# Matching a helical minibinder to an ArsR family regulator

The site on this ArsR family transcriptional regulator from Microbacteriaceae posed a mixed chemical problem. Its helices presented aliphatic and aromatic side chains alongside charged ones, so a binder had to cover nonpolar surface without leaving charges stripped of water and unpaired.

Target sequence: MTHPFEVLAEPIRRRIVEVLAVGEHSAGQLADVIGHEFAVGRTSVSHHLRTLRDNDFVIVAVELSSRLYRLNPEALDQLDESVASLFDLWDQRYGYRYDRDPLPPESTTPRRSHRLHGEGSRLRRQAGMDPWQSR

Starting minibinder, 64 residues: PPVTFAEVVAAYLKTVEYILETFELMAAGDHEEAERVVAKGQRANEEYLRKKRRYRRQMREAAQ

Predicted complex (target, then binder):
């Protein structure tokens, strides 16, 4: 329905995503935290949660009598290509400049290789379980 | 030092914020500042991707 950057243009929705990154929360818990921080009511928070759910940023699970919200881990992966494409288009139109120098400035446009294969740093790091790793 | 999921998400959101700021600057005609902010966004995206890969590696190693 809504473009992902439009969904995340709202600071309240970005904050909800940030809070849910720490763990699952009920709608009441989110309304308490977000409502207090932004001086908005429960209805406003509920509308933002619905927008996030309708655009696949959050998942709701009904367990017995509770509704728990959590981040959809696939939402992060869905946006990666869009972000990369945006930066590629920018680089094609504006990123490589010869306008004032015979040689490109070495530090003006970020054209660094992204060889972050985790070599040397891919060690056995211990971390808690993360639901977005479930594939 | 282990990377948490919250840190991955924070880096993601920072990338989004730079992209949004770039859109606003382009709409305002401020191309020089837009170029600077895009560069910040690209660096933030690199950091996000690096943290995401580290986090996923940590999860794989913990599962072994």
């Amino acid at each position: 329905m809504t473009h992902p950057f439009e969904v995340l243009a709202e600071p309240i929705r970005r904050r909800i995503v940030e809070v849910l990154a720490v763990g699952e929360h009920s709608a009441g818990q989110l309304a308490d935290v977000i409502g207090h921080e932004f001086a908005v009511g429960r209805t406003s928070v509920s509308h933002h949660l619905r927008t996030l759910r309708d655009n696949d940023f959050v998942i709701v699970a009904v367990e017995l009598s509770s509704r728990l919200y959590r981040l959809n881990p696939e939402a992060l992966d869905q946006l990666d290509e869009s972000v990369a494409s945006l930066f590629d288009l920018w680089d094609q139109r504006y990123g490589y400049r010869y306008d004032r120098d015979p040689l490109p400035p070495e530090s003006t446009t970020p054209r660094r290789s992204h060889r972050l294969h985790g070599e040397g740093s891919r060690l056995r790091r211990q971390a808690g379980m993360d639901p977005w790793q479930s594939r | 030092p282990p990377v948490t999921f919250a840190e991955v998400v924070a880096a993601y959101l920072k990338t989004v914020e730079y992209i949004l700021e770039t859109f606003e600057l382009m709409a305002a005609g401020d191309h020089e500042e837009a170029e600077r902010v895009v560069a910040k966004g690209q660096r933030a995206n690199e950091e996000y991707l690096r943290k995401k890969r580290r986090y996923r590696r940590q999860m794989r190693e913990a599962a072994q």

All structures and binding outcomes described here were computed, and none was measured experimentally.

In the starting model, the binder's first helix laid mostly hydrophobic residues across a target surface running from Ala21 and Leu71 to Phe87 and Trp90. Its second helix met the same aromatic pair, as well as the target's Asp77 and Asp80. Each trial mutated the best design so far, termed the parent.

## 1. Ile19Tyr/Tyr55Asn/Met59Ser

Ile19Tyr/Tyr55Asn/Met59Ser scored below the parent and was discarded. On the first helix, Ile19 had nestled among target Phe5, Val83, Leu86 and Phe87. Tyrosine lost Leu86, and the binder shifted, drawing its Gln42 and Asn45 away from Phe87. Binder positions 55 and 59 made no lasting contact in either form, so a poorly fitting ring was the likeliest cause, although it was not tested alone.

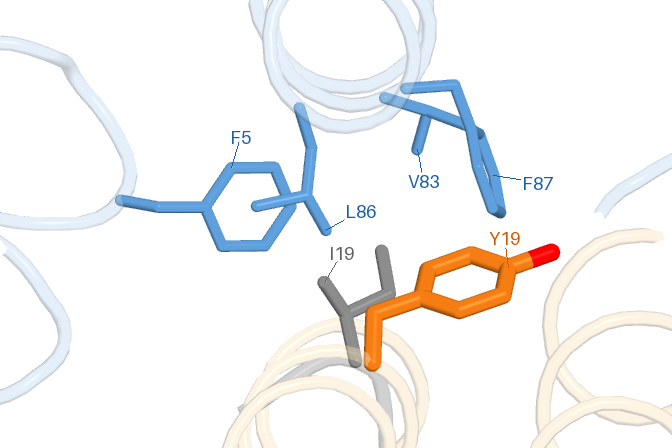
Ile19Tyr, with the old side chain in gray, the new in orange, and target Phe5, Val83, Leu86 and Phe87 in blue. These views use one predicted model apiece and draw its polar contacts as dashes; the text counts only contacts that most of the models share.

## 2. Gln42Lys

Gln42Lys was predicted to bind better and became the parent. Like glutamine, this second-helix lysine lay against target Phe87, but it added a salt bridge to Asp91 as the pose adjusted. Lysine probably suited the position because its methylene groups could cover the ring while its amine reached the neighbouring carboxylate.

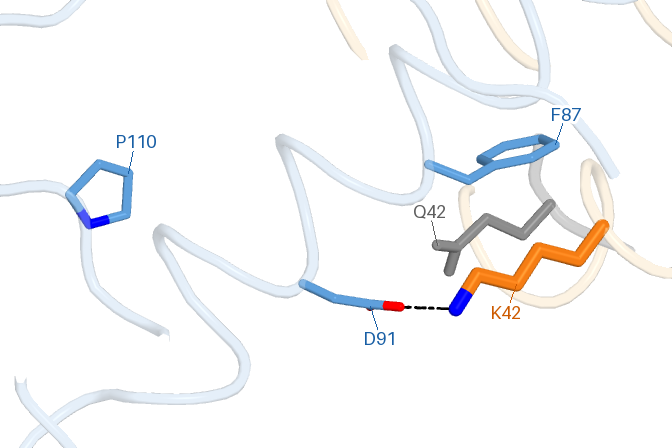
Gln42Lys with target Phe87, Asp91 and Pro110.

## 3. Glu35Asp

Glu35Asp was predicted to be neutral and was not retained. Shortening this second-helix acid exchanged a salt bridge with target Arg100 for a hydrogen bond to Trp90 and contact with Tyr94. The two arrangements appeared to be of similar value.

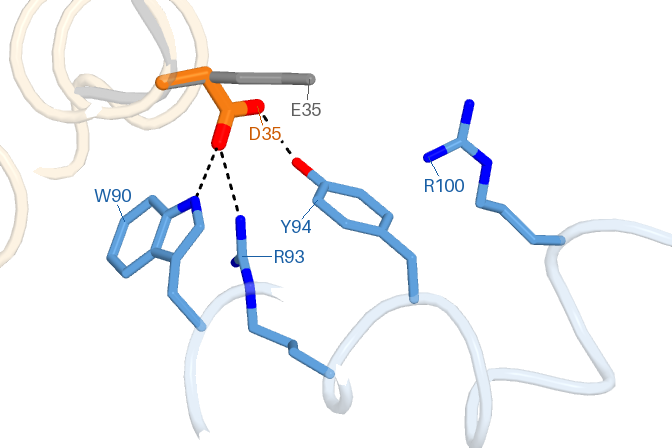
Glu35Asp with target Trp90, Arg93, Tyr94 and Arg100.

## 4. Arg56Asp

The Arg56Asp variant was expected to be a weaker binder, so arginine stayed. Late in the second helix, Arg56 had paired with target Asp77, whereas aspartate found no stable partner. The reversal presumably cost an attraction and placed negative charge near an already acidic patch.

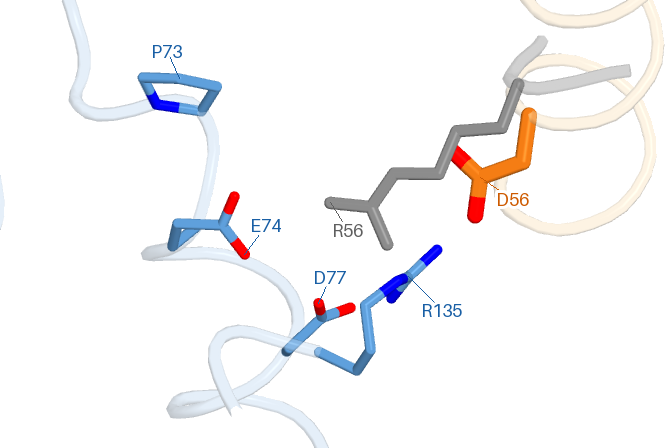
Arg56Asp with target Pro73, Glu74, Asp77 and Arg135.

## 5. Phe23Leu/Val38Met/Leu49Lys

Phe23Leu/Val38Met/Leu49Lys scored far below the parent. Binder Phe23 had reached target Leu86 and Met129, and the smaller leucine held neither. Met38 preserved valine's contacts with target Phe87 and Trp90, while Lys49 gave up a glancing contact with Asp80. The binder also moved, separating its Phe5 from target Leu76. Loss of the aromatic ring was a plausible cause, but the mutations were not separated.

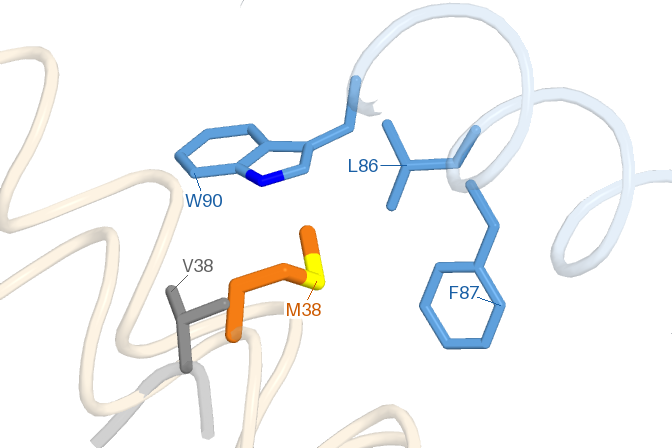
Val38Met with target Leu86, Phe87 and Trp90.

## 6. Ile19Ala/Lys42His/Arg56Glu

Ile19Ala/Lys42His/Arg56Glu was predicted to be strongly deleterious. In a shifted pose, Ala19 touched target Phe5 and Trp90 but no longer reached Val83 or Phe87. His42 stayed against target Phe87 without bridging to Asp91, and Glu56 lost the pairing with Asp77. Nonpolar bulk and charge complementarity thus disappeared together, and trials 2 and 4 suggested that the lost charges explained at least part of the decline.

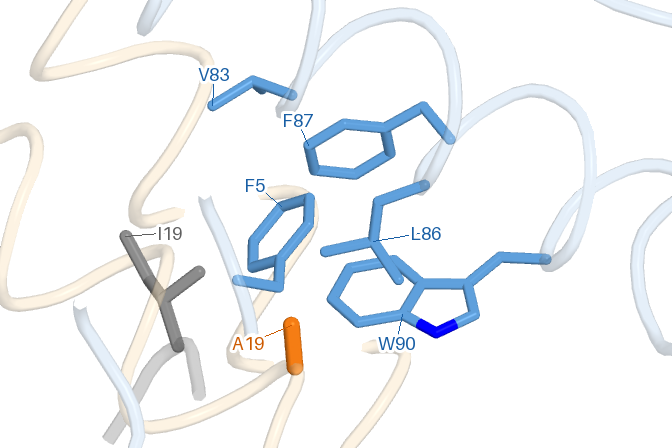
Ile19Ala with target Phe5, Val83, Leu86, Phe87 and Trp90.

## 7. Phe5Ile/Glu35Arg/Leu49Arg

With Phe5Ile/Glu35Arg/Leu49Arg, the design was predicted to bind worse. The binder's Phe5 had spanned target Ala21, Leu71, Pro73 and Leu76, a patch that isoleucine only grazed. Arg35 replaced the salt bridge to target Arg100 with contacts to Tyr94 and Tyr96, and Arg49 hydrogen-bonded to the backbone of target Asp80. These additions may have been too little to offset looser packing at the start of the first helix.

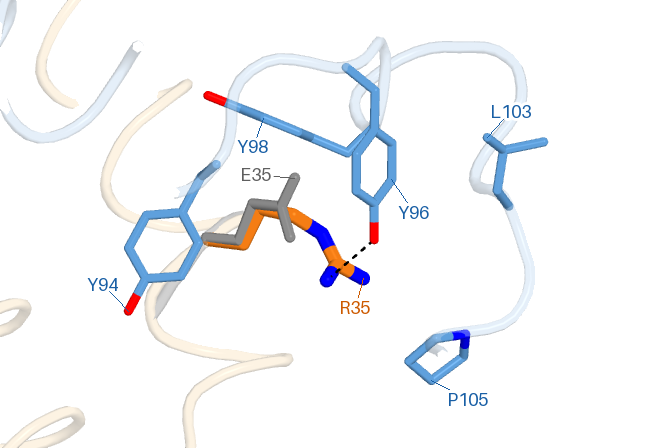
Glu35Arg with target Tyr94, Tyr96 and Tyr98.

## 8. Phe23Asn/Tyr48Asn/Lys52Arg

Phe23Asn/Tyr48Asn/Lys52Arg scored below the parent. As the pose shifted, Asn23 left target Leu86 and Met129 and hydrogen-bonded to Asp99 and the Tyr98 backbone. Asn48 lost tyrosine's hydrogen bonds to target Asp80 and the Leu76 backbone. Arg52 paired only with target Asp80, where lysine had also engaged Asp77. The new polar contacts apparently did not compensate for these combined losses.

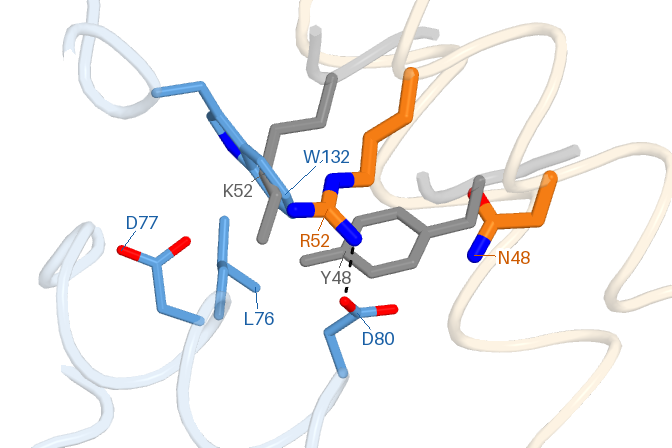
Lys52Arg and Tyr48Asn with target Leu76, Asp77 and Asp80.

## 9. Glu17Asp/Met26Ile/Glu35Gln

Glu17Asp/Met26Ile/Glu35Gln was expected to give a weaker binder. Asp17 kept the salt bridge to target Arg14 but no longer lay along that residue. Ile26 retained target Trp90 and lost Tyr94, while Gln35 traded the Arg100 bridge for contacts with both rings, including a hydrogen bond to Trp90. Reduced reach at the two first-helix positions offered one possible explanation.

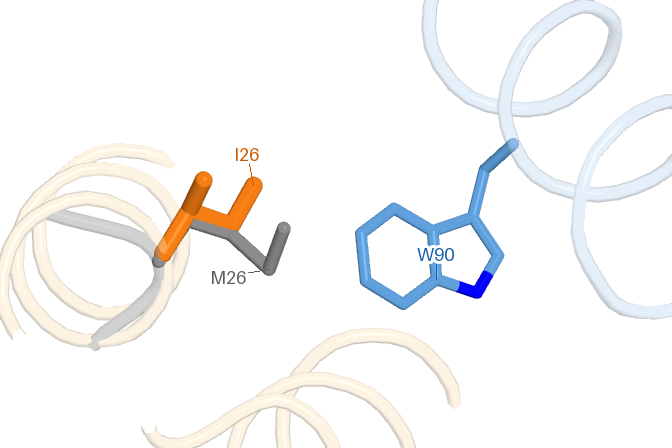
Met26Ile with target Trp90.

## 10. Leu13Phe/Lys42Arg/Tyr48Phe

The Leu13Phe/Lys42Arg/Tyr48Phe design was predicted to bind far worse. Leu13 had fitted against target Arg14, Val17 and Glu18, but phenylalanine instead met target Phe5, Leu8 and Ala9, and binder Ala6 and Val9 came away from Ala21. Arg42 preserved lysine's contacts, while Phe48 rested on target Leu79 and Asp80 without tyrosine's hydrogen bonds. The rearranged first helix pointed to excess bulk at position 13, without proving it responsible.

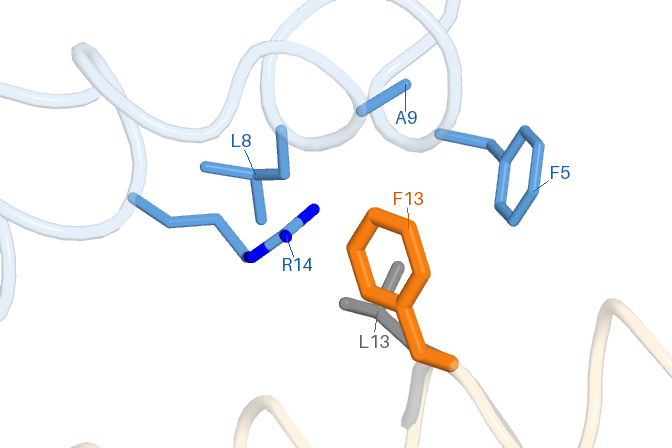
Leu13Phe with target Phe5, Leu8, Ala9 and Arg14.

## 11. Val9Ala

Val9Ala was predicted to be deleterious. This first-helix valine had sat against target Ala21 and Leu71, whereas alanine merely brushed them and Leu76. Although binder Ala6 picked up target Val22, removing valine's methyl groups probably left the nonpolar patch underfilled.

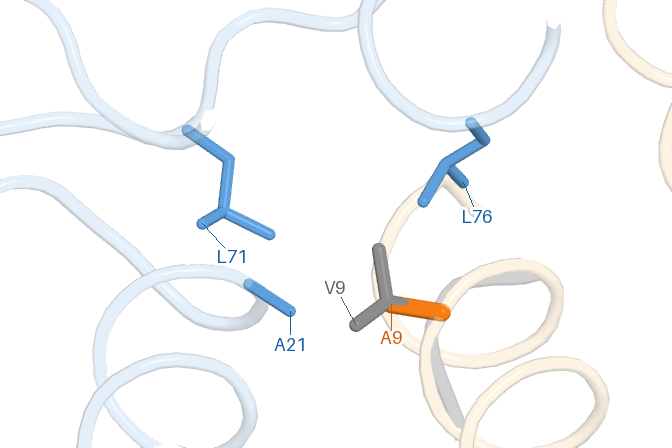
Val9Ala with target Ala21, Leu71 and Leu76.

## 12. Ala6Val/Glu17Gln/Val38Ala

Ala6Val/Glu17Gln/Val38Ala scored level with the parent and was not adopted. Val6 extended from target Ala21 to Val22, Gln17 stayed against target Arg14 without a salt bridge, and Ala38 kept target Trp90 but lost Phe87. Elsewhere, binder Ile19 and Phe23 gained contact with Trp90. Gains may have balanced losses, or each mutation may have mattered little.

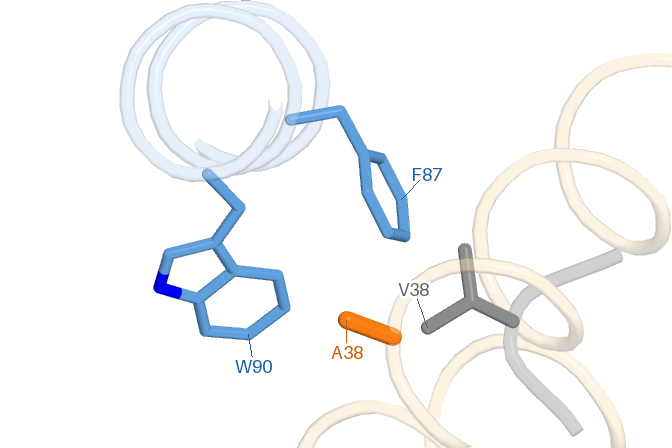
Val38Ala with target Phe87 and Trp90.

## 13. Leu13Gln

Leu13Gln was predicted to bind worse. The binder adopted a different pose, in which glutamine abandoned target Arg14, Val17 and Glu18 to touch target Phe5 and hydrogen-bond to the Leu8 backbone. Together with trial 10, this suggested that the original site preferred a medium-sized aliphatic group, able to lie against valine and the hydrocarbon stems of its charged neighbours.

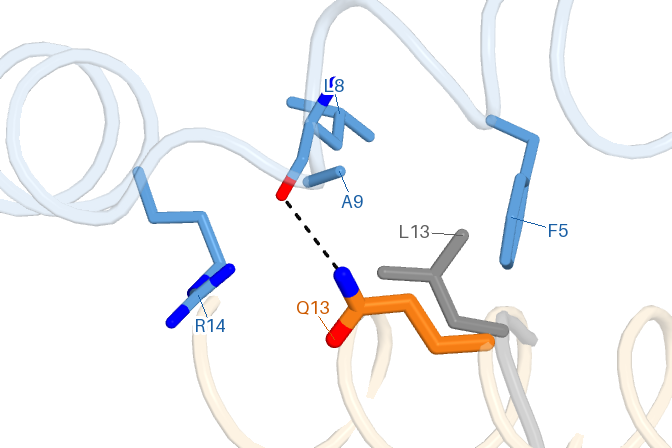
Leu13Gln with target Phe5, Leu8, Ala9 and Arg14.

## 14. Tyr12Arg/Tyr48Phe/Leu49Lys

Tyr12Arg/Tyr48Phe/Leu49Lys scored above the parent and was carried forward alongside Gln42Lys. On the first helix, Arg12 lost tyrosine's contact with target Leu8, kept Leu76 and Leu79, and formed a salt bridge with Asp80. Phe48 lay against that aspartate without the former hydrogen bonds, and Lys49 had no persistent partner.

The pose shifted, bringing binder Thr15, Val16 and Ile19 against target Phe87, Leu79 and Trp90, respectively, while binder Val9 lost Leu71 and Val38 lost Phe87. Arginine's combination of nonpolar contact and charge pairing was an attractive explanation, but no variant isolated it.

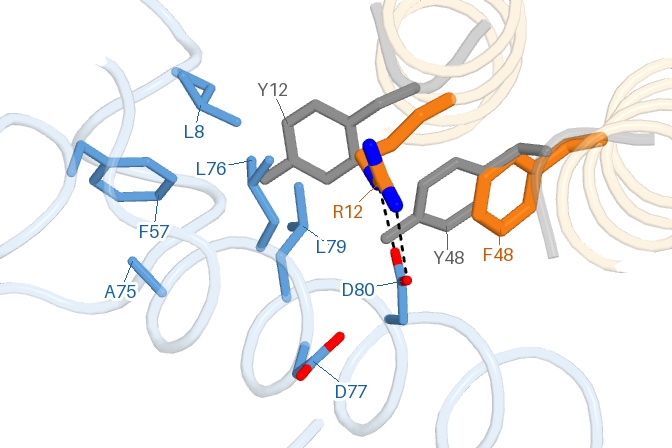
Tyr12Arg and Tyr48Phe with target Leu8, Leu76, Leu79 and Asp80.

## 15. Leu20Glu

Leu20Glu was expected to make a much weaker binder than the new parent. Glutamate met the same target residues as leucine, Phe5 and Ala9, but neither side chain could pair with a carboxylate. The binder shifted, and its Val16, Ile19 and Phe23 lost target Leu79, Trp90 and Phe5, respectively, although other contacts formed. The cost of desolvating a charge on nonpolar surface probably dominated.

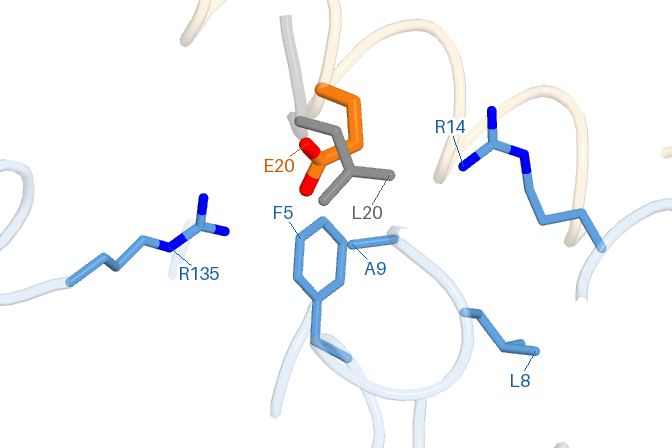
Leu20Glu with target Phe5, Leu8, Ala9 and Arg14.

## 16. Val38Ile

Val38Ile was predicted to be neutral, and valine remained. Isoleucine kept target Trp90 and Tyr94 and also reached Tyr98. The extra contact brought no evident benefit, suggesting that valine already covered enough of this aromatic surface.

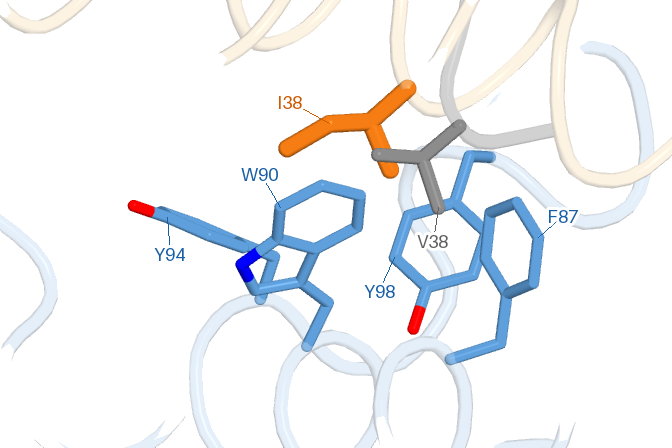
Val38Ile with target Phe87, Trp90, Tyr94 and Tyr98.

## 17. Phe48Tyr

The reversion Phe48Tyr scored about the same as the parent, which was kept. The restored hydroxyl hydrogen-bonded to target Asp80, and in the shifted pose binder Arg12 exchanged target Leu76 for Val83. The hydroxyl therefore seemed dispensable in this background, and its removal was unlikely to explain the gain in trial 14.

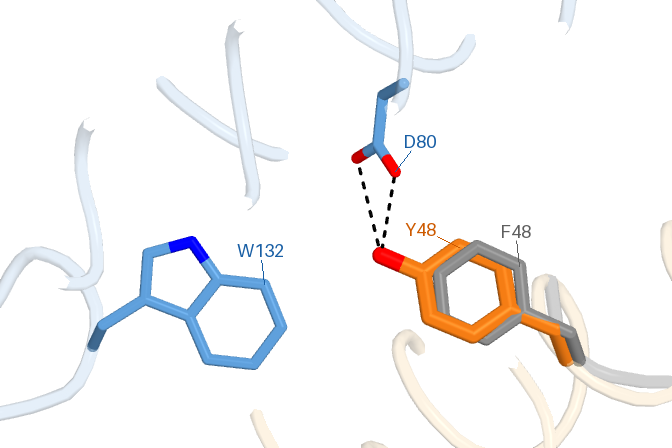
Phe48Tyr with target Asp80 and Trp132.

## The resulting design and the preferences of the site

The best design came from trial 14 and carried Tyr12Arg/Gln42Lys/Tyr48Phe/Leu49Lys. It was predicted to bind far better than the starting design, with a confidently modelled interface.

Final sequence: PPVTFAEVVAARLKTVEYILETFELMAAGDHEEAERVVAKGKRANEEFKRKKRRYRRQMREAAQ

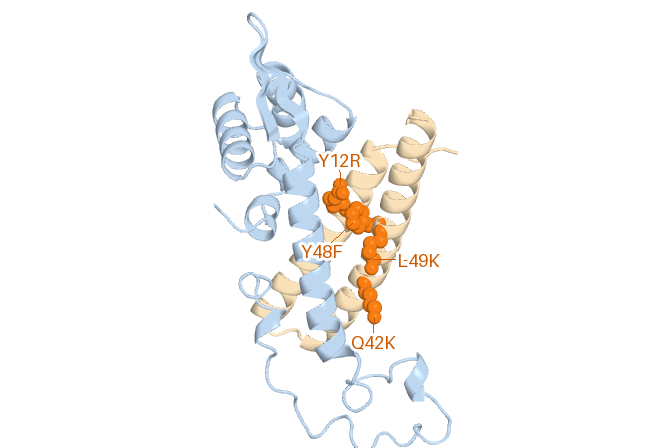
The final complex, with the target in pale blue, the binder in pale orange and the mutated side chains as orange spheres.

The predictions favored a hydrophobic face on the binder's first helix. Single mutations supported Val9 against target Ala21, Leu13 against target Arg14, Val17 and Glu18, and Leu20 against target Phe5 and Ala9. Combined mutations suggested, less securely, keeping isoleucine at binder position 19 and aromatic rings at 5 and 23.

Beside this face, the predictions favored long cationic side chains opposite the target's aspartates: Lys42 for Asp91, Arg56 for Asp77 and, on less direct evidence, Arg12 for Asp80 and Lys52 for both Asp77 and Asp80. Binder positions 35, 38 and 48 tolerated conservative exchanges. The changes to avoid were negative charge at 20 or 56, a polar residue at 13, truncation at 9 and, probably, bulky rings at 13 or 19.